Researcher: An arginine in a target loop, met by the antibody's aspartates, marks this site on a glyoxalase/fosfomycin resistance/dioxygenase domain-containing protein from Pseudomonadota.

The target is: MMTLPDELHHVGVAVPLAIPVLISTDIARASETYASKGFSVVNAAHNYLILRRRTVELHMSSVTHIPEPHCVSAYIRVSDVDDWHAAFKNGRAKRLSTVEDKPWGMREFHFIDDDGNLLNIGQMLPSHIAFDA

The starting Fv is: VH: EVQLVQSGAEVKKPGESLKISCKGSGYIFIRYDIGWVRQMPGKGLEWMGIILPYDSDTRYSPSFQGQVTISADKSITTAYLQWSSLKASDTAMYYCARLTPVFNFPYWGQGTLVTVSS VL: DIVMTQTPLSSPVTLGQPASISCRSSQSLQEGNEYAYLSWLQQRPGQPPRLLIYDADNRYSGVPDRFSGSGAGTDFTLKISRVEAEDVGVYYCMQTYKEPFTFGGGTKVEIK

Computed backbone of the complex, before any changes:
């Protein structure tokens, strides 16, 4: 029995998606950074990046300056956080944390990119997969 | 406006402890590293270390590892530099700085002069 | 540790004339075609350091256009096209490519 690939599980289904939109003052540098971390990167019209890795999609908008305060962040739920962390070690990773098991039932790490966007990437721990457990 | 205000000058004796502070305002404190830089009298600049208040991840220059403690209190947007036992060679000006995510140093505190003498 | 070597140690300059400060690193401050992790700081007498140039050649906001940075790899230069009285002070290069972050020894610019 053939199962649908992960990249197709959202296609053709009326499942709402929320896509984090990051900001950058240097789209070329950001493109290189995210490509090094295993993302495919497409520069759509108007200097707007579409970033994809596995089933995760992020966008990035070009801005003339990073605002103060800078509030842009996202939490990304993944199925294999250790693989994601290994990919994030590639290239520029000045603020990449270690992977830790957290009291809230997630194995996670965080990354702050060159533009100050904060990403948290986490995987549910096996003991927390069941609801009402 | 980003501002860093450091605690006032200190005159101490060898063997005493000291904790100096750097209060940040005008930005989201937890998002940016605070770095500490030493300048001994008549000398150049030396990087001591950085802390990201988000998770308190602290990185030290090897020259300062075990010699000082860098910490932060998110609730009052304040970073600290601390000695358990001062030496005369700790006499210096100490600056804090707020870094960019790529570790540029655009914002600096006014400095805290620490004098350690018998 | 990446060693940063500045020359000259002192640069007495006639008012209105150019100044040029060299910084050499013991290893490259960039990977491939990425930006160089090199900054220039100015420290006026009795003041904290001030960022002038980042990424080797980008002038920080509010910095006069008489300041320019150039270079790549291991060799970098700060130029002041016409030195003014307010430019007196010590200039430092700094690398943030690898920890520990390190500074050059400084170049004192003064009016002769």
């Amino acid at each position: 029995m053939m199962t649908l690939p992960d990249e197709l599980h959202h296609v053709g289904v009326a499942v709402p998606l929320a896509i984090p939109v990051l900001i950058s003052t240097d789209i070329a540098r950001a493109s290189e950074t995210y490509a090094s971390k295993g993302f495919s990167v497409v520069n759509a019209a108007h200097n707007y990046l579409i970033l994809r890795r596995r089933t995760v999609e992020l966008h990035m908008s070009s801005v003339t300056h990073i605002p103060e305060p800078h509030c842009v962040s996202a939490y990304i739920r993944v199925s294999d956080v250790d693989d994601w962390h290994a990919a994030f070690k590639n290239g520029r990773a000045k603020r990449l944390s270690t992977v830790e098991d957290k009291p809230w039932g997630m194995r996670e790490f965080h990354f702050i990119d060159d533009d100050g966007n904060l990403l948290n990437i986490g995987q549910m721990l096996p003991s927390h997969i069941a609801f009402d457990a | 406006e980003v501002q860093l205000v450091q605690s006032g000058a200190e005159v101490k004796k060898p063997g005493e402890s000291l904790k100096i502070s750097c209060k940040g305002s005008g930005y989201i404190f937890i998002r940016y590293d605070i770095g500490w830089v030493r300048q001994m009298p008549g000398k150049g600049l030396e990087w001591m270390g950085i802390i990201l208040p988000y998770d308190s991840d602290t990185r030290y220059s090897p020259s300062f590892q075990g010699q000082v403690t860098i910490s932060a209190d998110k609730s009052i947007t304040t970073a600290y530099l601390q000695w358990s036992s001062l030496k005369a060679s700790d006499t210096a000006m100490y600056y804090c700085a707020r870094l960019t995510p790529v570790f540029n140093f655009p914002y600096w505190g006014q400095g805290t002069l620490v004098t350690v003498s018998s | 540790d990446i060693v940063m070597t500045q020359t000259p140690l002192s640069s007495p300059v006639t008012l209105g004339q150019p100044a040029s400060i060299s910084c050499r690193s013991s290893q490259s401050l960039q990977e491939g075609n990425e930006y160089a992790y090199l900054s220039w700081l100015q420290q006026r007498p009795g003041q904290p350091p001030r960022l002038l140039i980042y990424d080797a050649d980008n002038r920080y906001s509010g910095v006069p256009d008489r300041f320019s940075g150039s270079g790549a790899g291991t060799d970098f230069t700060l130029k002041i096209s016409r030195v003014e009285a307010e430019d007196v002070g010590v200039y430092y290069c700094m690398q943030t490519y690898k920890e520990p972050f390190t500074f050059g020894g400084g170049t004192k610019v003064e009016i002769k």

Modeller: That arginine is R95. Numbering is sequential along each chain; binder residues carry VH or VL, and unprefixed ones are the target's. Every structure and binding outcome here is predicted, with nothing measured. Each step is compared with the parent, the best design so far.

Researcher: What does VH Y32R do in CDR-H1?

Modeller: Predicted binding is much stronger, and the substitution is kept. Both side chains only graze E68 and H70. Arginine may suit the acidic E68, and VH D33 and VH D57 gain contacts with R95, but the local contacts hardly explain so large a gain.

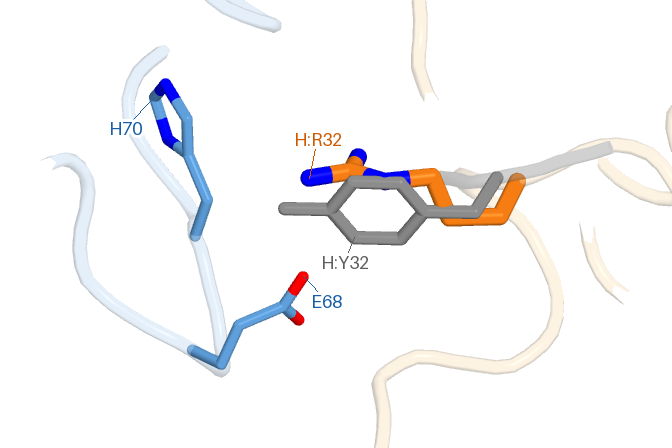
VH Y32R near E68 and H70, with the old side chain gray, the new one orange and target residues blue. Throughout, dashed lines are the polar contacts of just the one model drawn; the description keeps to bonds found in a majority of the models.

Researcher: And VH Y54R, in CDR-H2?

Modeller: It weakens predicted binding, so tyrosine stays. Arginine still touches L118 and hydrogen-bonds to N120, but the packing against H110 goes, as does VH D55's hydrogen bond to it. The ring probably suits that histidine better.

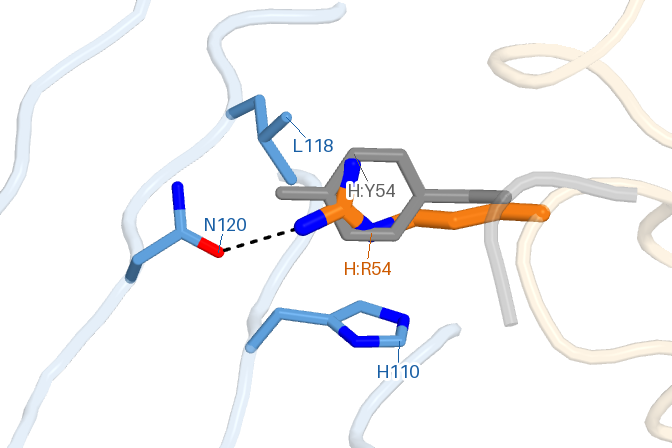
VH Y54R with H110, L118 and N120.

Researcher: What about VH P101A, in CDR-H3?

Modeller: Predicted binding is much weaker. Proline rests against D114 and G116, whereas alanine reaches only D114, and contacts with A93 and R95 disappear elsewhere. Proline, which stays, may both fill this spot and brace the loop.

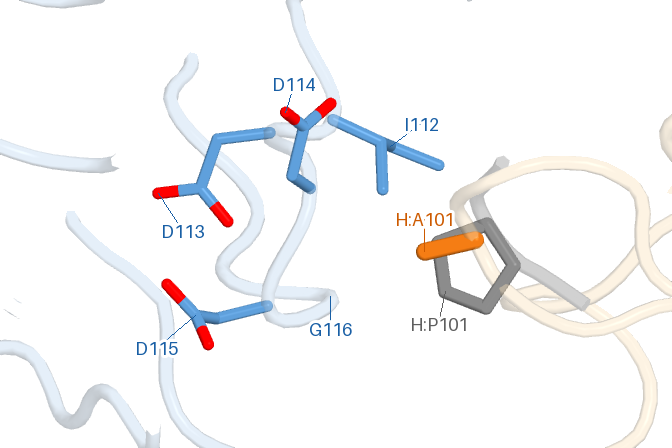
VH P101A beside the target stretch from I112 to G116.

Researcher: How does VL Y97M fare in CDR-L3?

Modeller: Predicted binding is about the same, and the parent stands. Methionine gives up packing against R92 but retains the backbone hydrogen bond with A93, which needs no particular side chain.

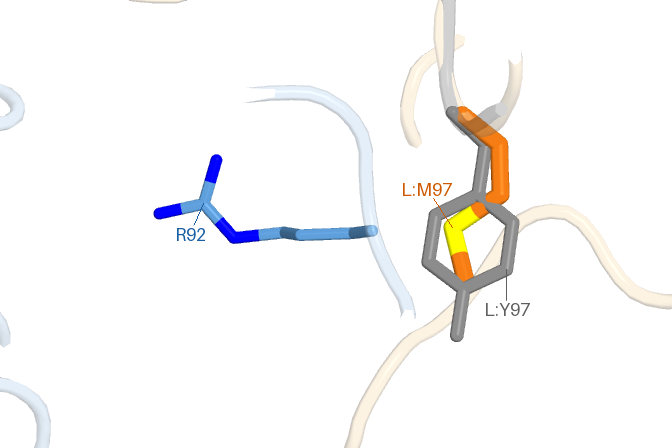
VL Y97M next to R92.

Researcher: What if CDR-H3 takes VH F103Y?

Modeller: There is little change in predicted binding, so phenylalanine remains. It lies against A93, K94 and R95; tyrosine keeps only K94 but hydrogen-bonds to its backbone. That bond may offset packing lost here and elsewhere.

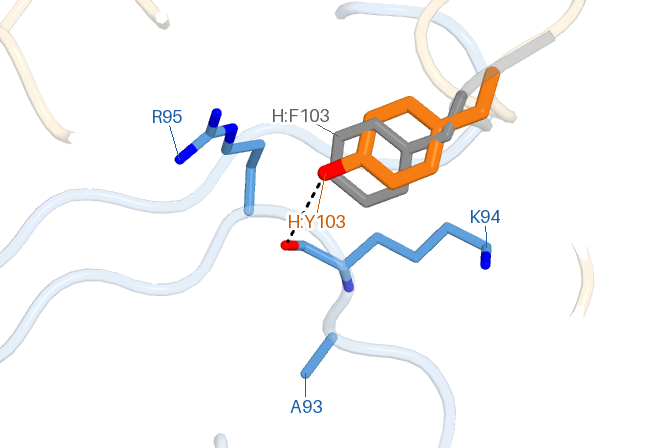
VH F103Y with A93, K94 and R95.

Researcher: And VH R31N, in CDR-H1?

Modeller: Binding is predicted to be weaker, and arginine is retained. It hydrogen-bonds to the backbone of H70, C71, V72 and G116 while leaning on C71 and L118. Asparagine only brushes the surface, apparently too short to bridge those loops.

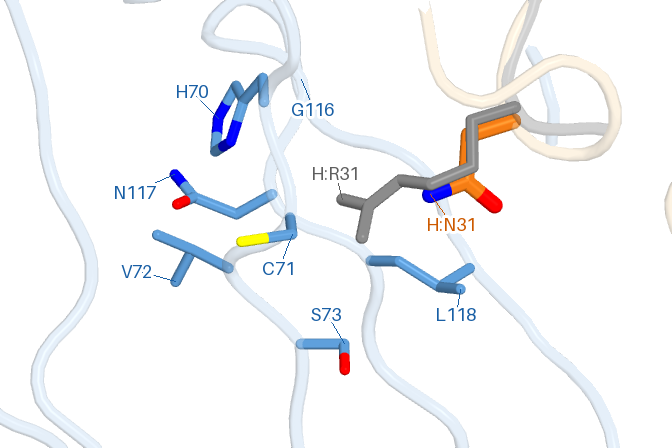
VH R31N among H70, C71, V72, G116 and L118.

Researcher: What comes of VH R59Q, in CDR-H2?

Modeller: Much weaker predicted binding rules it out. Despite the like charge of R95, arginine packs against it and hydrogen-bonds to the backbone of K94 and L96. Losing those bonds could matter, but the variant has no reliable modelled placement to check.

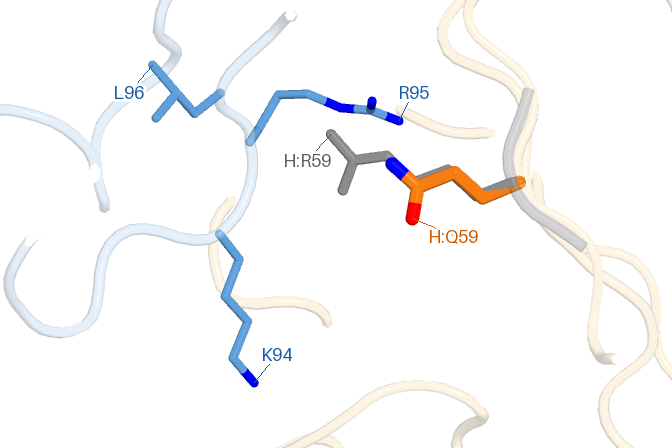
VH R59Q near K94, R95 and L96.

Researcher: Suppose CDR-H1 takes VH I28V and VH D33W together?

Modeller: The pair makes predicted binding much weaker and is dropped. In the parent, VH I28 touches P69 and C71, and VH D33 forms a salt bridge with R95. Replacing that acid with a bulky ring is a plausible cause, but the complex is uncertain and neither substitution is isolated.

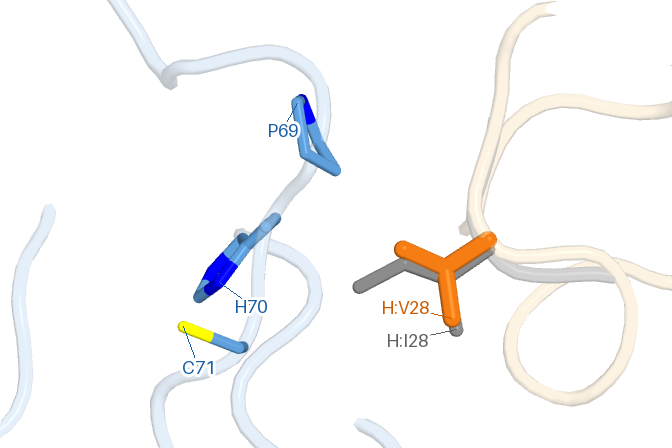
VH I28V, laid onto the parent's pose, with P69, H70 and C71.

Researcher: How about VH V102R, in CDR-H3?

Modeller: Predicted binding is stronger, making this the parent. Valine simply touches D114; arginine keeps that contact and adds a salt bridge. This seems to outweigh the nearby positive charge of R29 and the loss of VL Y35's packing there.

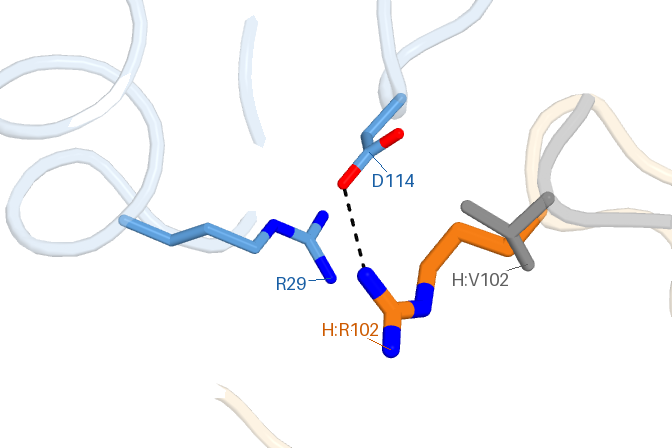
VH V102R with R29 and D114.

Researcher: And VH P101V with VH F103H, in the same loop?

Modeller: Together they give much weaker predicted binding, and neither is kept. Valine preserves proline's contacts with D114 and G116, while histidine holds K94 but loses A93 and R95. VL contacts also rearrange along R92 to K94. Lost packing, altered loop shape or both could be responsible.

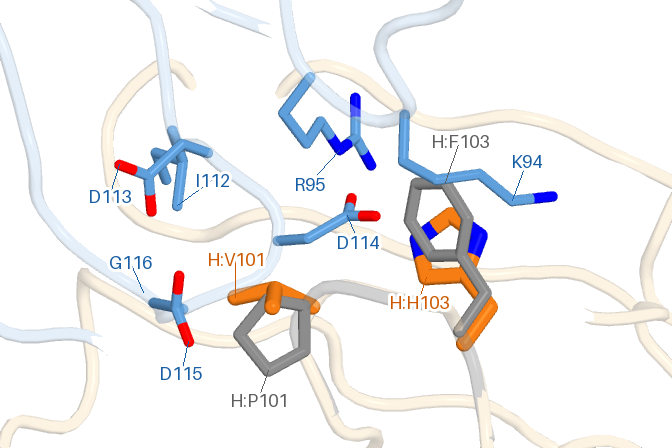
VH P101V and VH F103H with K94, R95, D114 and G116.

Researcher: What about VH I28F in CDR-H1 with VL Y37E in CDR-L1?

Modeller: This step strengthens predicted binding, and both carry forward. Glutamate trades tyrosine's hydrogen bond and packing at R92 for salt bridges with R92 and K94. Phenylalanine keeps C71 but leaves P69. Elsewhere, contacts form with E68, K94 and D115 and vanish at A93. Charge pairing is a reasonable explanation, though neither substitution can be credited alone.

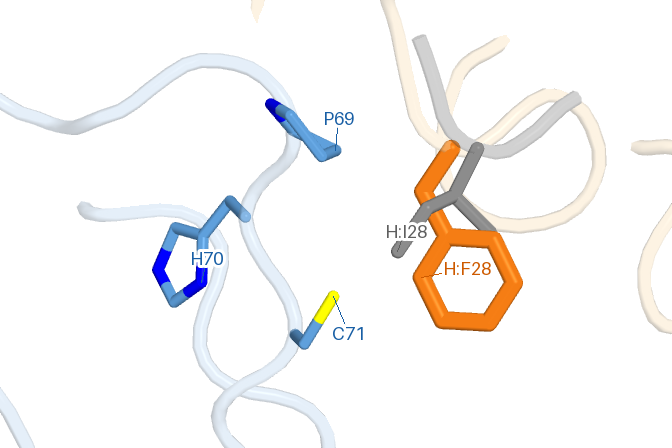
VH I28F beside P69, H70 and C71.

Researcher: Then VH F28W in CDR-H1 with VH L52T in CDR-H2?

Modeller: Predicted binding becomes much weaker, so the parent holds. Its phenylalanine sits against C71, and its leucine against R95 and I112. Tryptophan might crowd the site, or threonine might cover too little, but there is no dependable pose to distinguish these.

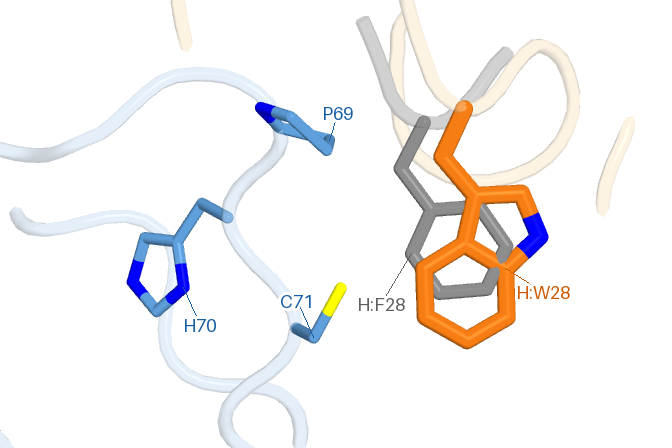
VH F28W beside P69, H70 and C71.

Researcher: What does VH P101L do in CDR-H3?

Modeller: It leaves predicted binding much weaker and is discarded. Proline nestles against D114, D115 and G116, while the leucine variant cannot be placed with confidence. Since the smaller alanine also fares badly, proline's shape and rigidity probably matter more than bulk.

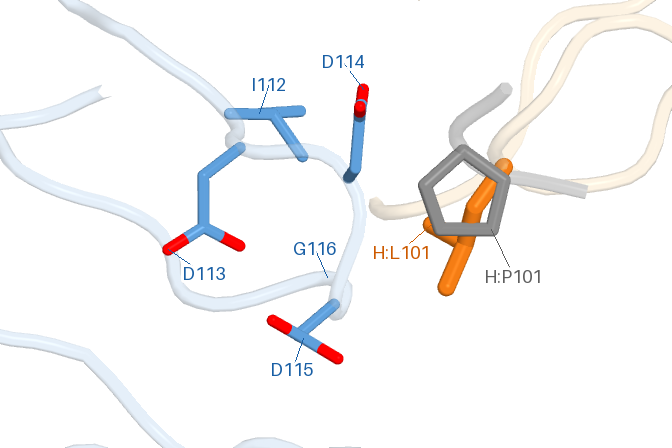
VH P101L along the target stretch from I112 to G116.

Researcher: And the charge reversals VH R102E in CDR-H3 and VL E37R in CDR-L1?

Modeller: Predicted binding is weaker, and both are set aside. The new glutamate pairs with R29 and the new arginine with D114. However, VH R102's bridge to D114 and VL E37's bridges to R92 and K94 are gone, and VL R37 sits near the like-charged R92. The parent's arrangement appears to fit better, though the individual effects are unresolved.

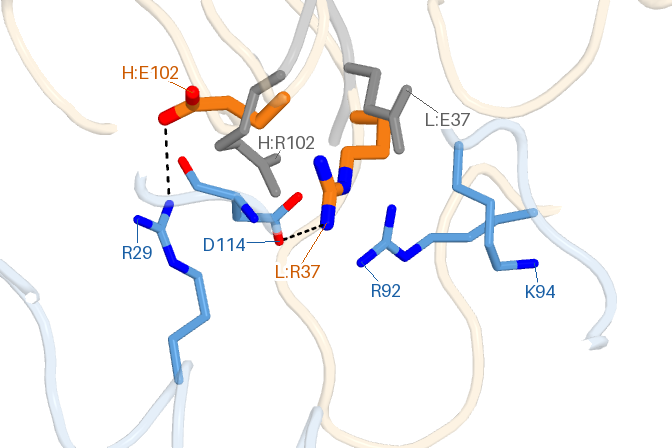
VH R102E and VL E37R with R29, R92, K94 and D114.

Researcher: How does VL Y97F compare, in CDR-L3?

Modeller: Predicted binding is essentially unchanged, and tyrosine stays. Both residues rest against R92 and make a backbone hydrogen bond with it, so the hydroxyl seems dispensable.

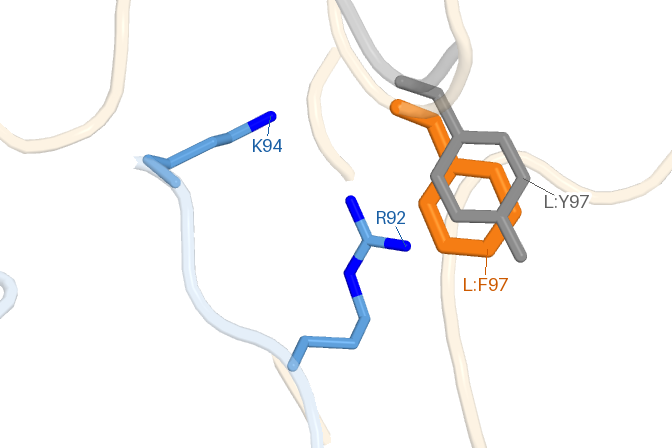
VL Y97F near R92 and K94.

Researcher: And VH F103D, in CDR-H3?

Modeller: The prediction is weaker binding, so it is not adopted. Aspartate gains a salt bridge with K94 but loses the ring's packing against R95, and contacts with R92, R95 and D115 drop away elsewhere. The added charge pair apparently cannot replace the ring.

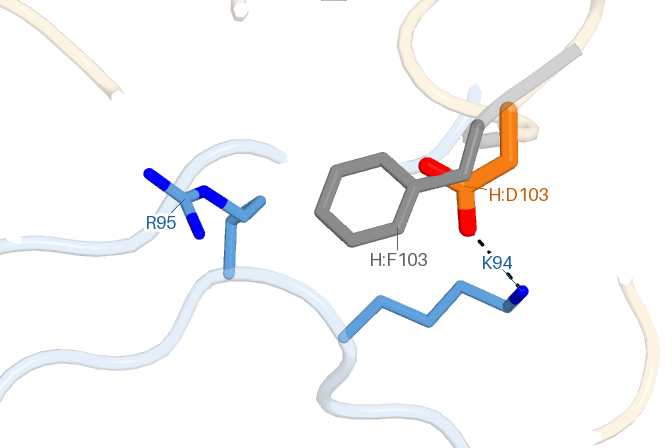
VH F103D with K94 and R95.

Researcher: Which design comes out best overall?

Modeller: The one carrying VH I28F, VH Y32R, VH V102R and VL Y37E. Its predicted binding is much stronger than the start's, and its interface is confidently modelled.

Its sequence is: VH: EVQLVQSGAEVKKPGESLKISCKGSGYFFIRRDIGWVRQMPGKGLEWMGIILPYDSDTRYSPSFQGQVTISADKSITTAYLQWSSLKASDTAMYYCARLTPRFNFPYWGQGTLVTVSS VL: DIVMTQTPLSSPVTLGQPASISCRSSQSLQEGNEYAELSWLQQRPGQPPRLLIYDADNRYSGVPDRFSGSGAGTDFTLKISRVEAEDVGVYYCMQTYKEPFTFGGGTKVEIK

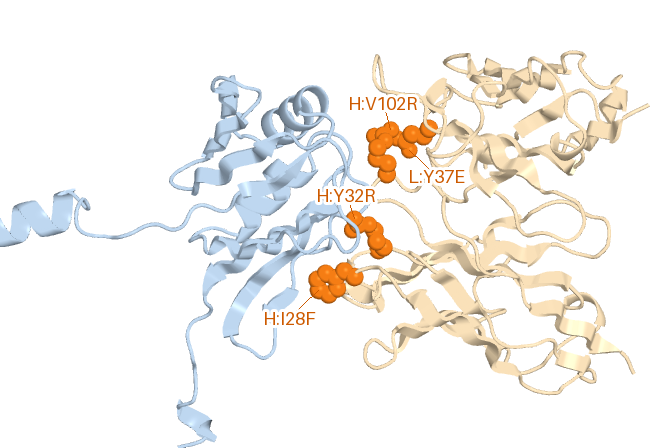
The whole final complex, with the target pale blue, the binder pale orange and side chains that differ from the start as orange spheres.

Researcher: So what does this target want from a binder?

Modeller: The predictions favor locally matched charges: acids at VH 33 and VH 57 for R95, and arginine at VH 102 for D114. Glutamate at VL 37, facing R92 and K94, is favored in combination with phenylalanine at VH 28. Arginine is also preferred at VH 31, where it reaches target backbone, and at VH 32 and VH 59, for less certain reasons.

For packing, they favor proline at VH 101, tyrosine at VH 54 against H110, and phenylalanine or tyrosine at VH 103, while VL 97 is more tolerant. They argue against replacing that proline, shortening VH R31 or VH R59, or exchanging the rings at VH 54 and VH 103 for charged side chains, even when a new salt bridge forms.